Designing a minibinder for a DUF5615 family PIN-like protein

The target, from the Terrabacteria group: MLRLLSDENFNGDIVRGLFLRQPDLDLVRVQDVGLRKVDDQAILDWAANNERILLTHDRATMPDFAYERLARGEQMAGLFVVNDRMPVRQVIDELLLLIDCSEQPEWKGVVLYLPL

The starting binder, 73 residues long: QKNKVYRFKISTPDGKYKFYLSIVAYDPKGVKVVVYVSDSPDDPDERKEEIEVTLDEFNSLIREFLLFRKENR

This is the structural model for those sequences.
Amino acid sequence: MLRLLSDENFNGDIVRGLFLRQPDLDLVRVQDVGLRKVDDQAILDWAANNERILLTHDRATMPDFAYERLARGEQMAGLFVVNDRMPVRQVIDELLLLIDCSEQPEWKGVVLYLPL
Amino acid sequence: QKNKVYRFKISTPDGKYKFYLSIVAYDPKGVKVVVYVSDSPDDPDERKEEIEVTLDEFNSLIREFLLFRKENR
Repeated sequence: MLRLLSDENFNGDIVRGLFLRQPDLDLVRVQDVGLRKVDDQAILDWAANNERILLTHDRATMPDFAYERLARGEQMAGLFVVNDRMPVRQVIDELLLLIDCSEQPEWKGVVLYLPL
Repeated sequence: QKNKVYRFKISTPDGKYKFYLSIVAYDPKGVKVVVYVSDSPDDPDERKEEIEVTLDEFNSLIREFLLFRKENR
């Protein structure tokens, strides 16, 4: 089971579909933990401190901030960059595969792009 | 049981970051390879090779690895 954090602009249909398929999913949203309108570096800091893998559609800047953290020797639980043009069903299927068939520590310091 | 570990390095376009992908061969007759994803695959008794792969190649290996785990859980 993975511990996930979705950023503010992450597609809500994906989150709802994940919970319908796995009601015990450990996912929190940035907007639900008091991080609305917070910059990307603060989101990555919070995710690292709370040991949560970050889900984002932001392929333009979020990966660069993650790589800068790693270059400074700072921790990161993981970053999943989901292409925003993927069919929602495919995203849900691939995320459930990751949730069910991988372990949280395997993603430490990893930037993973979906689709797989 | 003898395990072989191969390390794949995934490079960003700027070359600053890496990920290690371990390959473990379960069948000595060689028709199927089990791939394990790890952040630090260390085995002091094995020769380790760092092999660069594209992100597409890395994703394909992850997908095969996860599907293998799914079929064998």

The binder's helix lies across a largely hydrophobic site: target helix residues L97, L98, C101 and W107, strand residue Y113 and loop residue L116, with E106 and Y67 nearby. All structures and binding effects here are computed, not measured. Each variant is made from the best design so far, the incumbent, and compared with it. Substitutions always refer to the binder.

1. The first variant combines Y17→F and V37→Y in the strands with L66→K and L67→I in the helix. Y17 touches target Y67, V37 has no steady partner, both leucines meet target L97, and L66 also reaches L98, C101 and S102. How does it bind? Far more weakly, by prediction, with no reliable pose. A charge in that hydrophobic patch is a plausible cause, though not an isolated one.

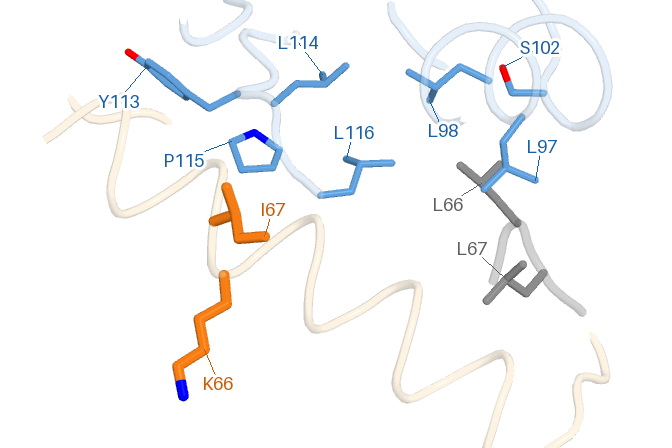
L66→K and L67→I laid onto the earlier pose near target L97, L98 and L116, with old side chains gray, new ones orange and target residues blue. Dashes in these pictures mark polar contacts in a single prediction; only those that persist from model to model count as bonds in the text.

2. Next come T12→Y, Y17→F, R63→H and R69→L. Loop residue T12 has no steady contact, Y17 touches target Y67, and R63 touches target L116. R69 packs on target C101, hydrogen-bonds to its backbone and forms a salt bridge with E106. Is binding more or less avid? Much less, the model predicts, and it finds no convincing placement. Leucine cannot make R69's polar bonds, which may contribute.

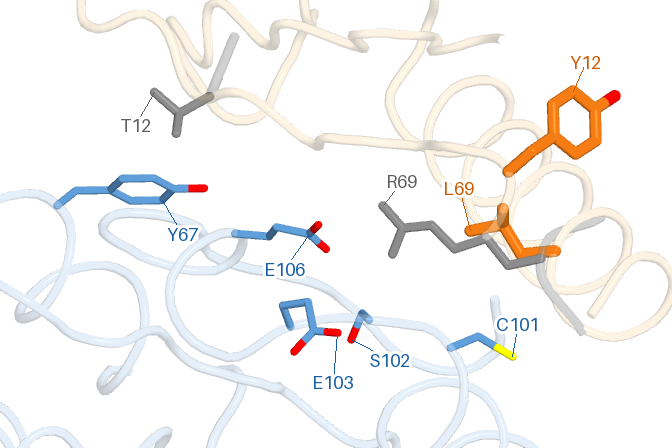
R69→L and T12→Y, with target Y67, C101 and E106.

3. Consider P28→K, N59→S, R63→K and K70→M. Loop residue P28 has no steady partner. In the helix, N59 hydrogen-bonds to the backbone of target Y113 and P115, N59 and R63 touch L116, and K70 touches L97 and C101. Is the change favourable? Yes, by prediction, and this becomes the incumbent. K28 forms a salt bridge with target D64 and packs on Y67. S59 keeps the Y113 bond, S59 and K63 meet L116, and M70 meets C101. The pose shifts, and binder R7 and F8 gain hydrogen bonds to target E106, R7 also to K108. No one substitution can take the credit.

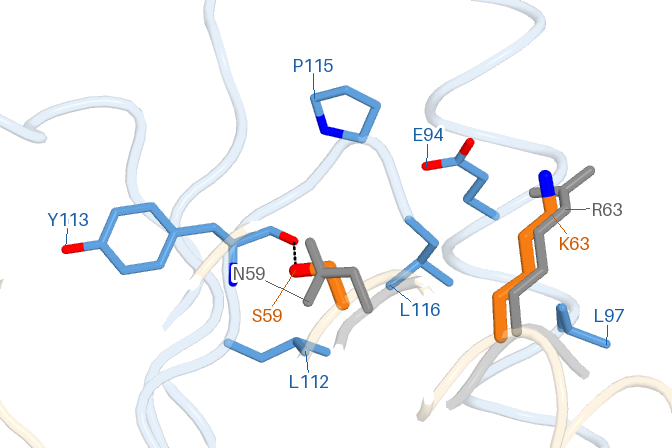
N59→S and R63→K near target Y113, P115 and L116.

4. S59→K replaces the serine bonded to target Y113, and R73→K the terminal arginine bonded to the backbone of target D100. Does complementarity improve? No, predicted binding worsens sharply, leaving no dependable pose. Lysine may be too long to sit so near the target's backbone at 59, although both substitutions are suspects.

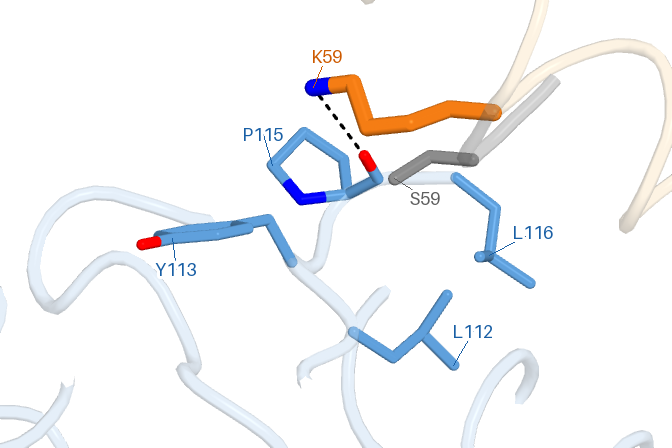
S59→K near target L112, Y113, P115 and L116.

5. I62→L alters a helix residue resting on target W107 and L112. How does binding compare? It is predicted to be weaker. Leucine keeps both partners, and contacts appear with target V110, Y67 and E94, but the hydrogen bonds from binder R7 and F8 vanish. Perhaps the different branching changes how the binder sits.

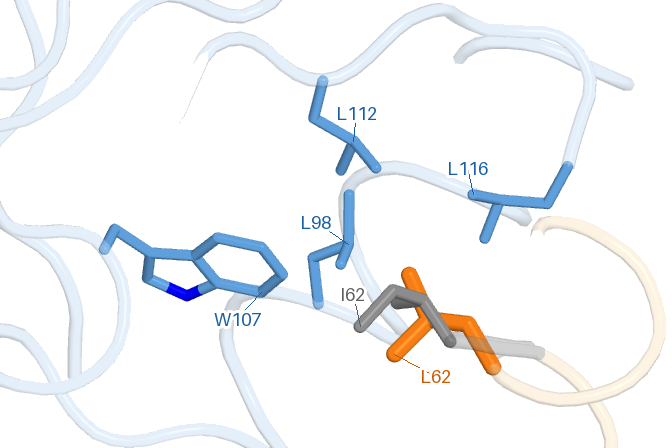
I62→L near target W107 and L112.

6. I23→M, Y26→L and D27→K alter the first strand, and L55→Q the helix. I23 grazes target V110, D27 grazes Y67, and L55 packs on Y113. Y26 touches target Y67 and L70 and bonds to the G109 backbone. More avid, or less? About equally avid in the model, so the incumbent stays. M23 packs on target V110 and Q55 adds a hydrogen bond to Y67, while positions 26 and 27 disengage and the R7 and F8 bonds disappear. Gains and losses may cancel.

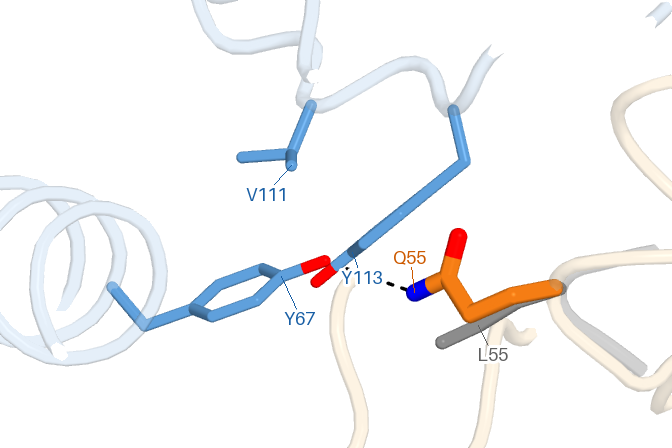
L55→Q near target Y67 and Y113.

7. Now take R7→Y, F8→Y, L66→V and R73→I. Loop residues R7 and F8 bond to target E106, with R7 also reaching K108 and F8 touching W107. L66 occupies the patch around target L98, and R73 bonds to D100. Is this favourable? No, it is predicted to be very unfavourable, with no settled pose. Valine may underfill the patch, but the other substitutions cloud the cause.

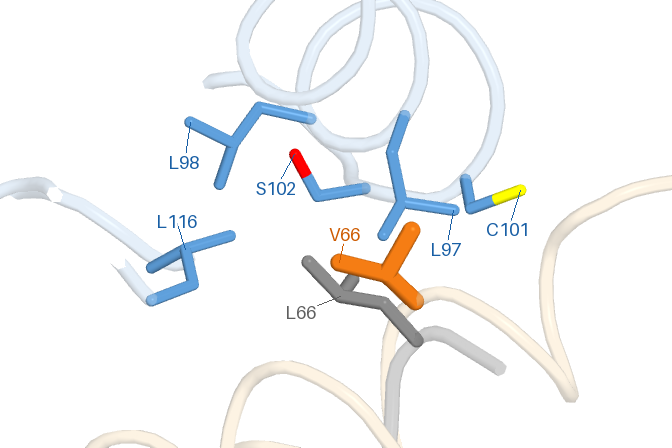
L66→V laid onto the earlier pose near target L97, L98, C101 and S102.

8. K63→V changes a helix residue lying against target L116. Does the fit improve? No, computed binding worsens. Valine still touches L116, but binder F58 and I62 lose target L112, and S59 loses L116. A short, branched side chain may seat the helix less well than a long, flexible one.

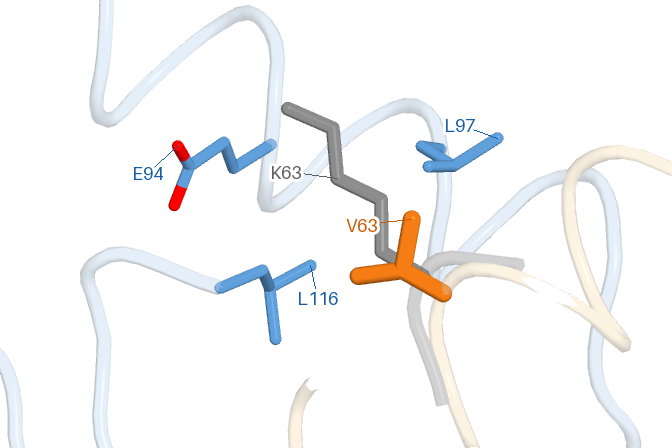
K63→V near target E94, L97 and L116.

9. This variant carries F8→W, I23→S, L55→V and F58→L. F8 meets target E106 and W107, I23 grazes V110, L55 touches Y113, and helix residue F58 covers V110 and L112. How does it bind? More weakly, the model says. V55 keeps its partner and K63 gains a salt bridge to target E94, but W8 only packs on E106, S23 grazes K108 and L58 loses contact. R7's bonds and I62's contact with target L112 also go. Lost hydrophobic packing is a likely contributor.

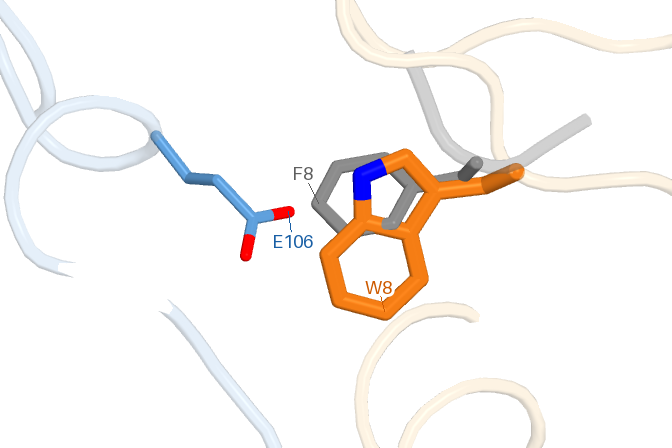
F8→W near target E106, with the old binder laid onto the new pose.

10. R69→H alone replaces the helix arginine linking target C101 and E106. Is binding more or less avid? Far less, by prediction, and no credible pose remains. Histidine is shorter and mostly uncharged, so it probably cannot reach both the backbone and the carboxylate.

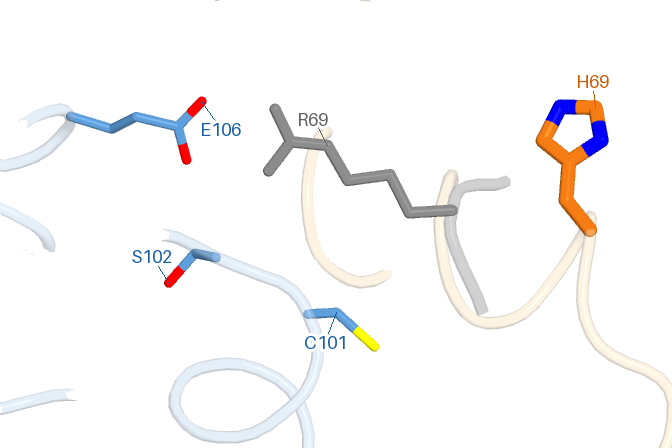
R69→H laid onto the earlier pose near target C101, S102 and E106.

11. R7→A removes the arginine bonded to the backbone of target E106 and K108, and K63→R changes the residue on target L116. Is that favourable? It is predicted to be neutral, and is not kept. A7 only brushes E106, F8 loses its hydrogen bond, L66 loses target S102, and R63 still meets L116. The loop's bonds seem dispensable, so their loss alone may not explain the I62→L result.

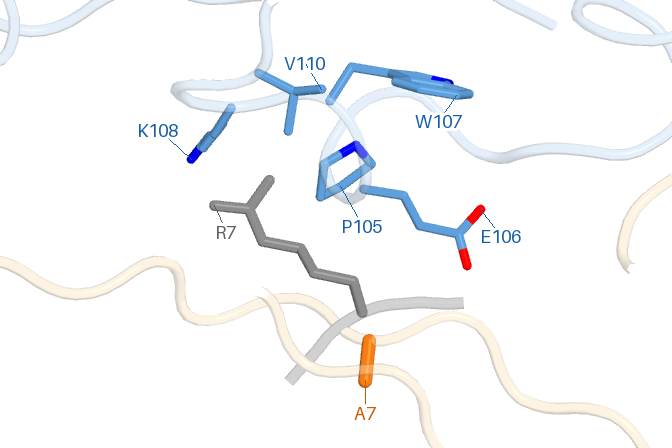
R7→A near target E106, W107 and K108.

12. Y26→Q replaces the strand tyrosine that touches target Y67 and L70 and bonds to G109. Does complementarity improve? Yes, predicted binding improves, giving a new incumbent. Q26 packs on target Y67 and V111 and hydrogen-bonds to the V111 backbone. Binder I23 now packs on target V110, and D27's backbone bonds to Y67. The slimmer amide probably lets the strand settle against the target.

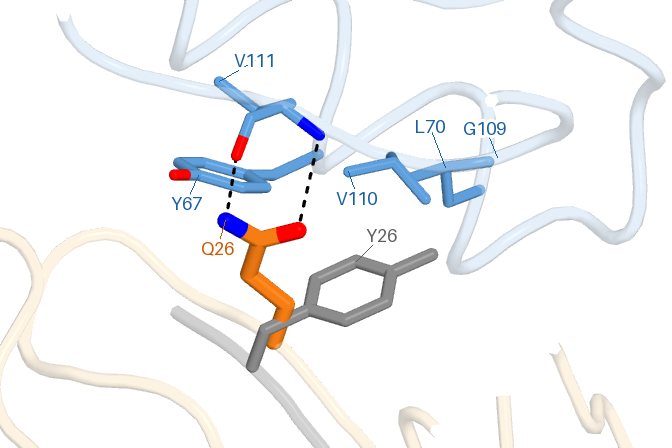
Y26→Q near target Y67, G109 and V111.

13. R73→Q changes the last residue, which now only skims target D100 and C101. How does binding compare? It is computed to be about the same, and the incumbent stands. Q73 makes no steady contact, suggesting that this end contributes little.

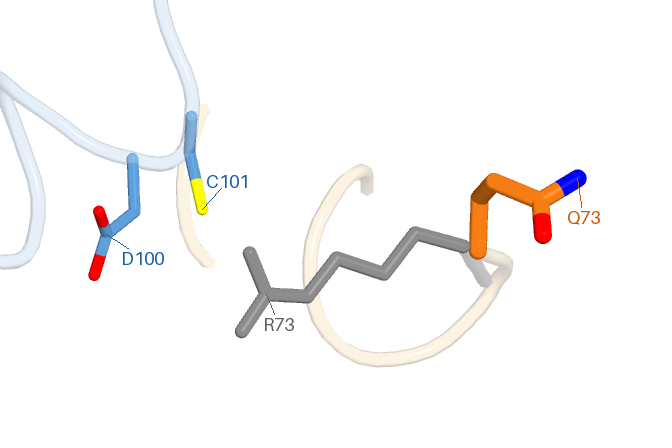
R73→Q near target D100 and C101.

14. F8→M, Q26→L, K63→E and R69→L arrive together. The old residues contact, in turn, target E106 and W107, Y67 and V111, L116, and C101 and E106. More avid, or less? Much less in the prediction, with no trustworthy pose. Losing R69 may be enough, given the histidine result, and leucine also cannot make Q26's hydrogen bond.

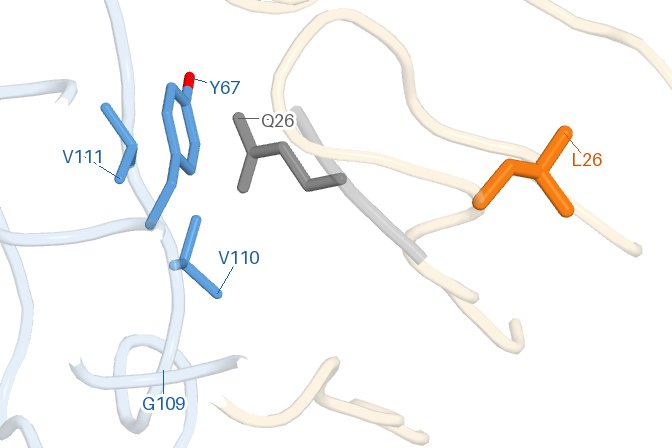
Q26→L laid onto the earlier pose near target Y67 and V111.

15. L55→K puts a charge on the helix residue touching target Y113. Is it favourable? The model finds it neutral, so it is set aside. K55 still packs on Y113, presumably through its hydrocarbon stem, while binder D27 loses its bond to target Y67.

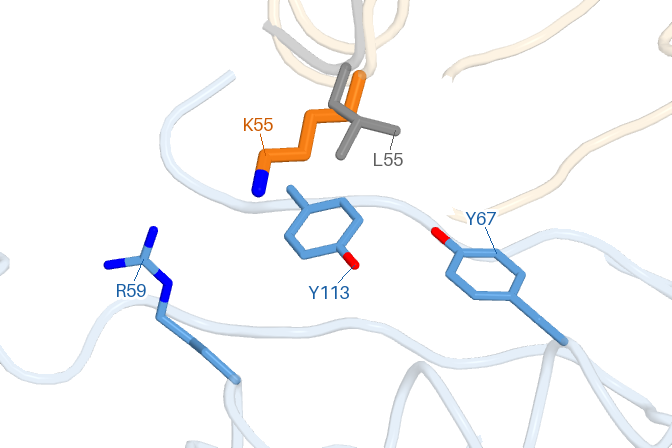
L55→K near target R59, Y67 and Y113.

16. I62→M revisits the residue on target W107 and L112. Does the fit improve? No, predicted binding is essentially unchanged, and isoleucine stays. Methionine keeps both contacts, and its flexible chain may adapt where leucine's fork does not.

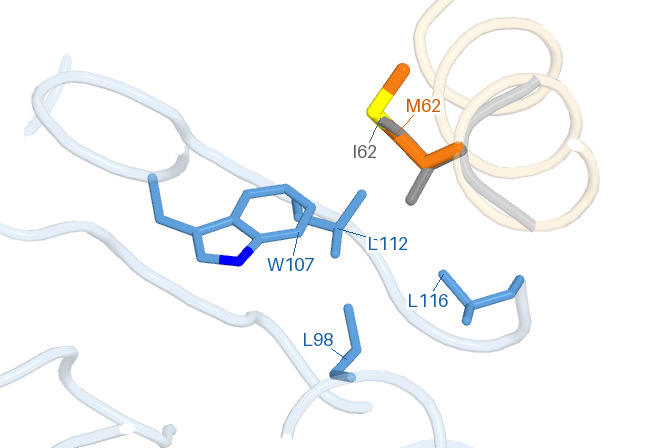
I62→M near target W107 and L112.

17. Y6→E changes a loop residue touching target K108, and L55→H the residue on target Y113. How does this variant bind? More tightly, by prediction, and it becomes the incumbent. H55 keeps Y113 and hydrogen-bonds to target Y67, while E6 has no steady partner and I62 loses target W107. Histidine's polar ring plausibly suits the two tyrosines, but Q55 made the same bond in a neutral variant, and E6's share is unknown.

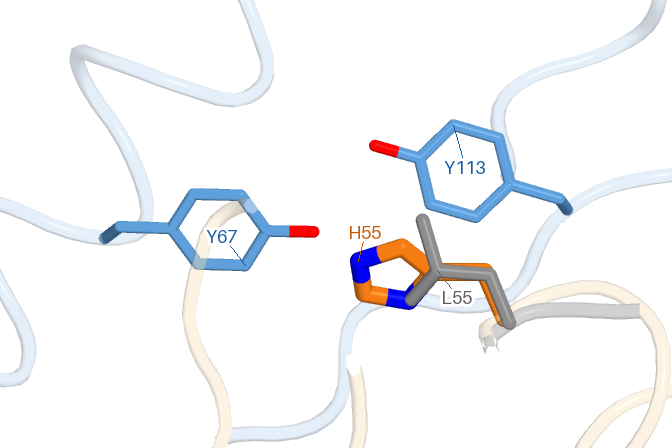
L55→H near target Y67 and Y113.

18. I23→V shortens the strand residue on target V110. Is binding more or less avid? Less, the model predicts. V23 still touches V110, binder E6 gains target P105, and I62 regains W107, but the R7 and F8 hydrogen bonds go. The missing carbon may loosen the packing, though the contacts do not settle the cause.

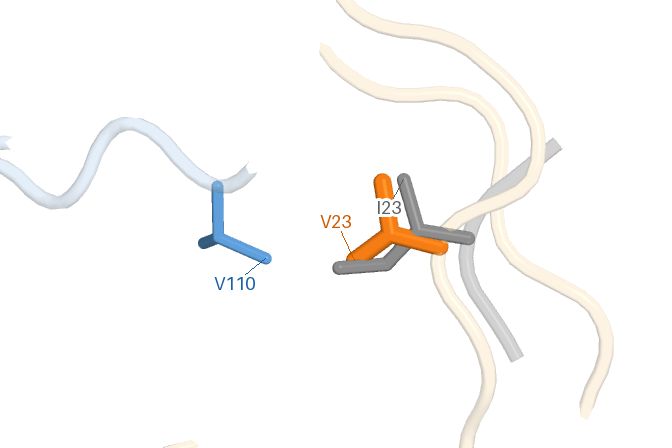
I23→V near target V110.

The best design is variant 17, carrying Y6→E, Y26→Q, P28→K, L55→H, N59→S, R63→K and K70→M. It is predicted to bind far better than the start, with a confidently modelled interface.

Its sequence: QKNKVERFKISTPDGKYKFYLSIVAQDKKGVKVVVYVSDSPDDPDERKEEIEVTHDEFSSLIKEFLLFRMENR

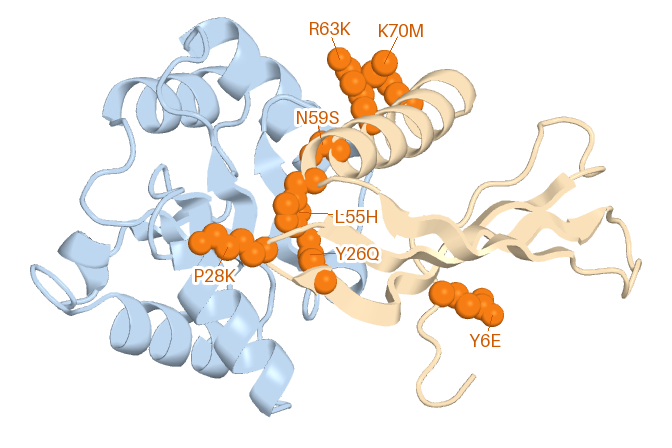
The final complex, with the target pale blue, the binder pale orange and the side chains that differ from the start as orange spheres.

The predictions favor a binder helix that covers the target's hydrophobic surface: F58 and I62 on target L112, and L66, L67 and M70 around target L97 and C101. They favor polar side chains at the margins, above all R69 for target C101 and E106, and Q26 for the V111 backbone. K28 facing target D64, S59 at the Y113 backbone and H55 by target Y67 belong to improved designs, though none is tested alone. Binder position 63 seems to want a long lysine or arginine, 62 isoleucine or methionine, and 23 isoleucine over valine, while 7 and 73 appear tolerant.

The predictions argue against replacing R69, against leucine at 62 and against valine at 23 or 63. Less certainly, since these changes come with others, they also disfavor lysine at 59, a smaller residue at 58, and a charged or shorter residue at 66.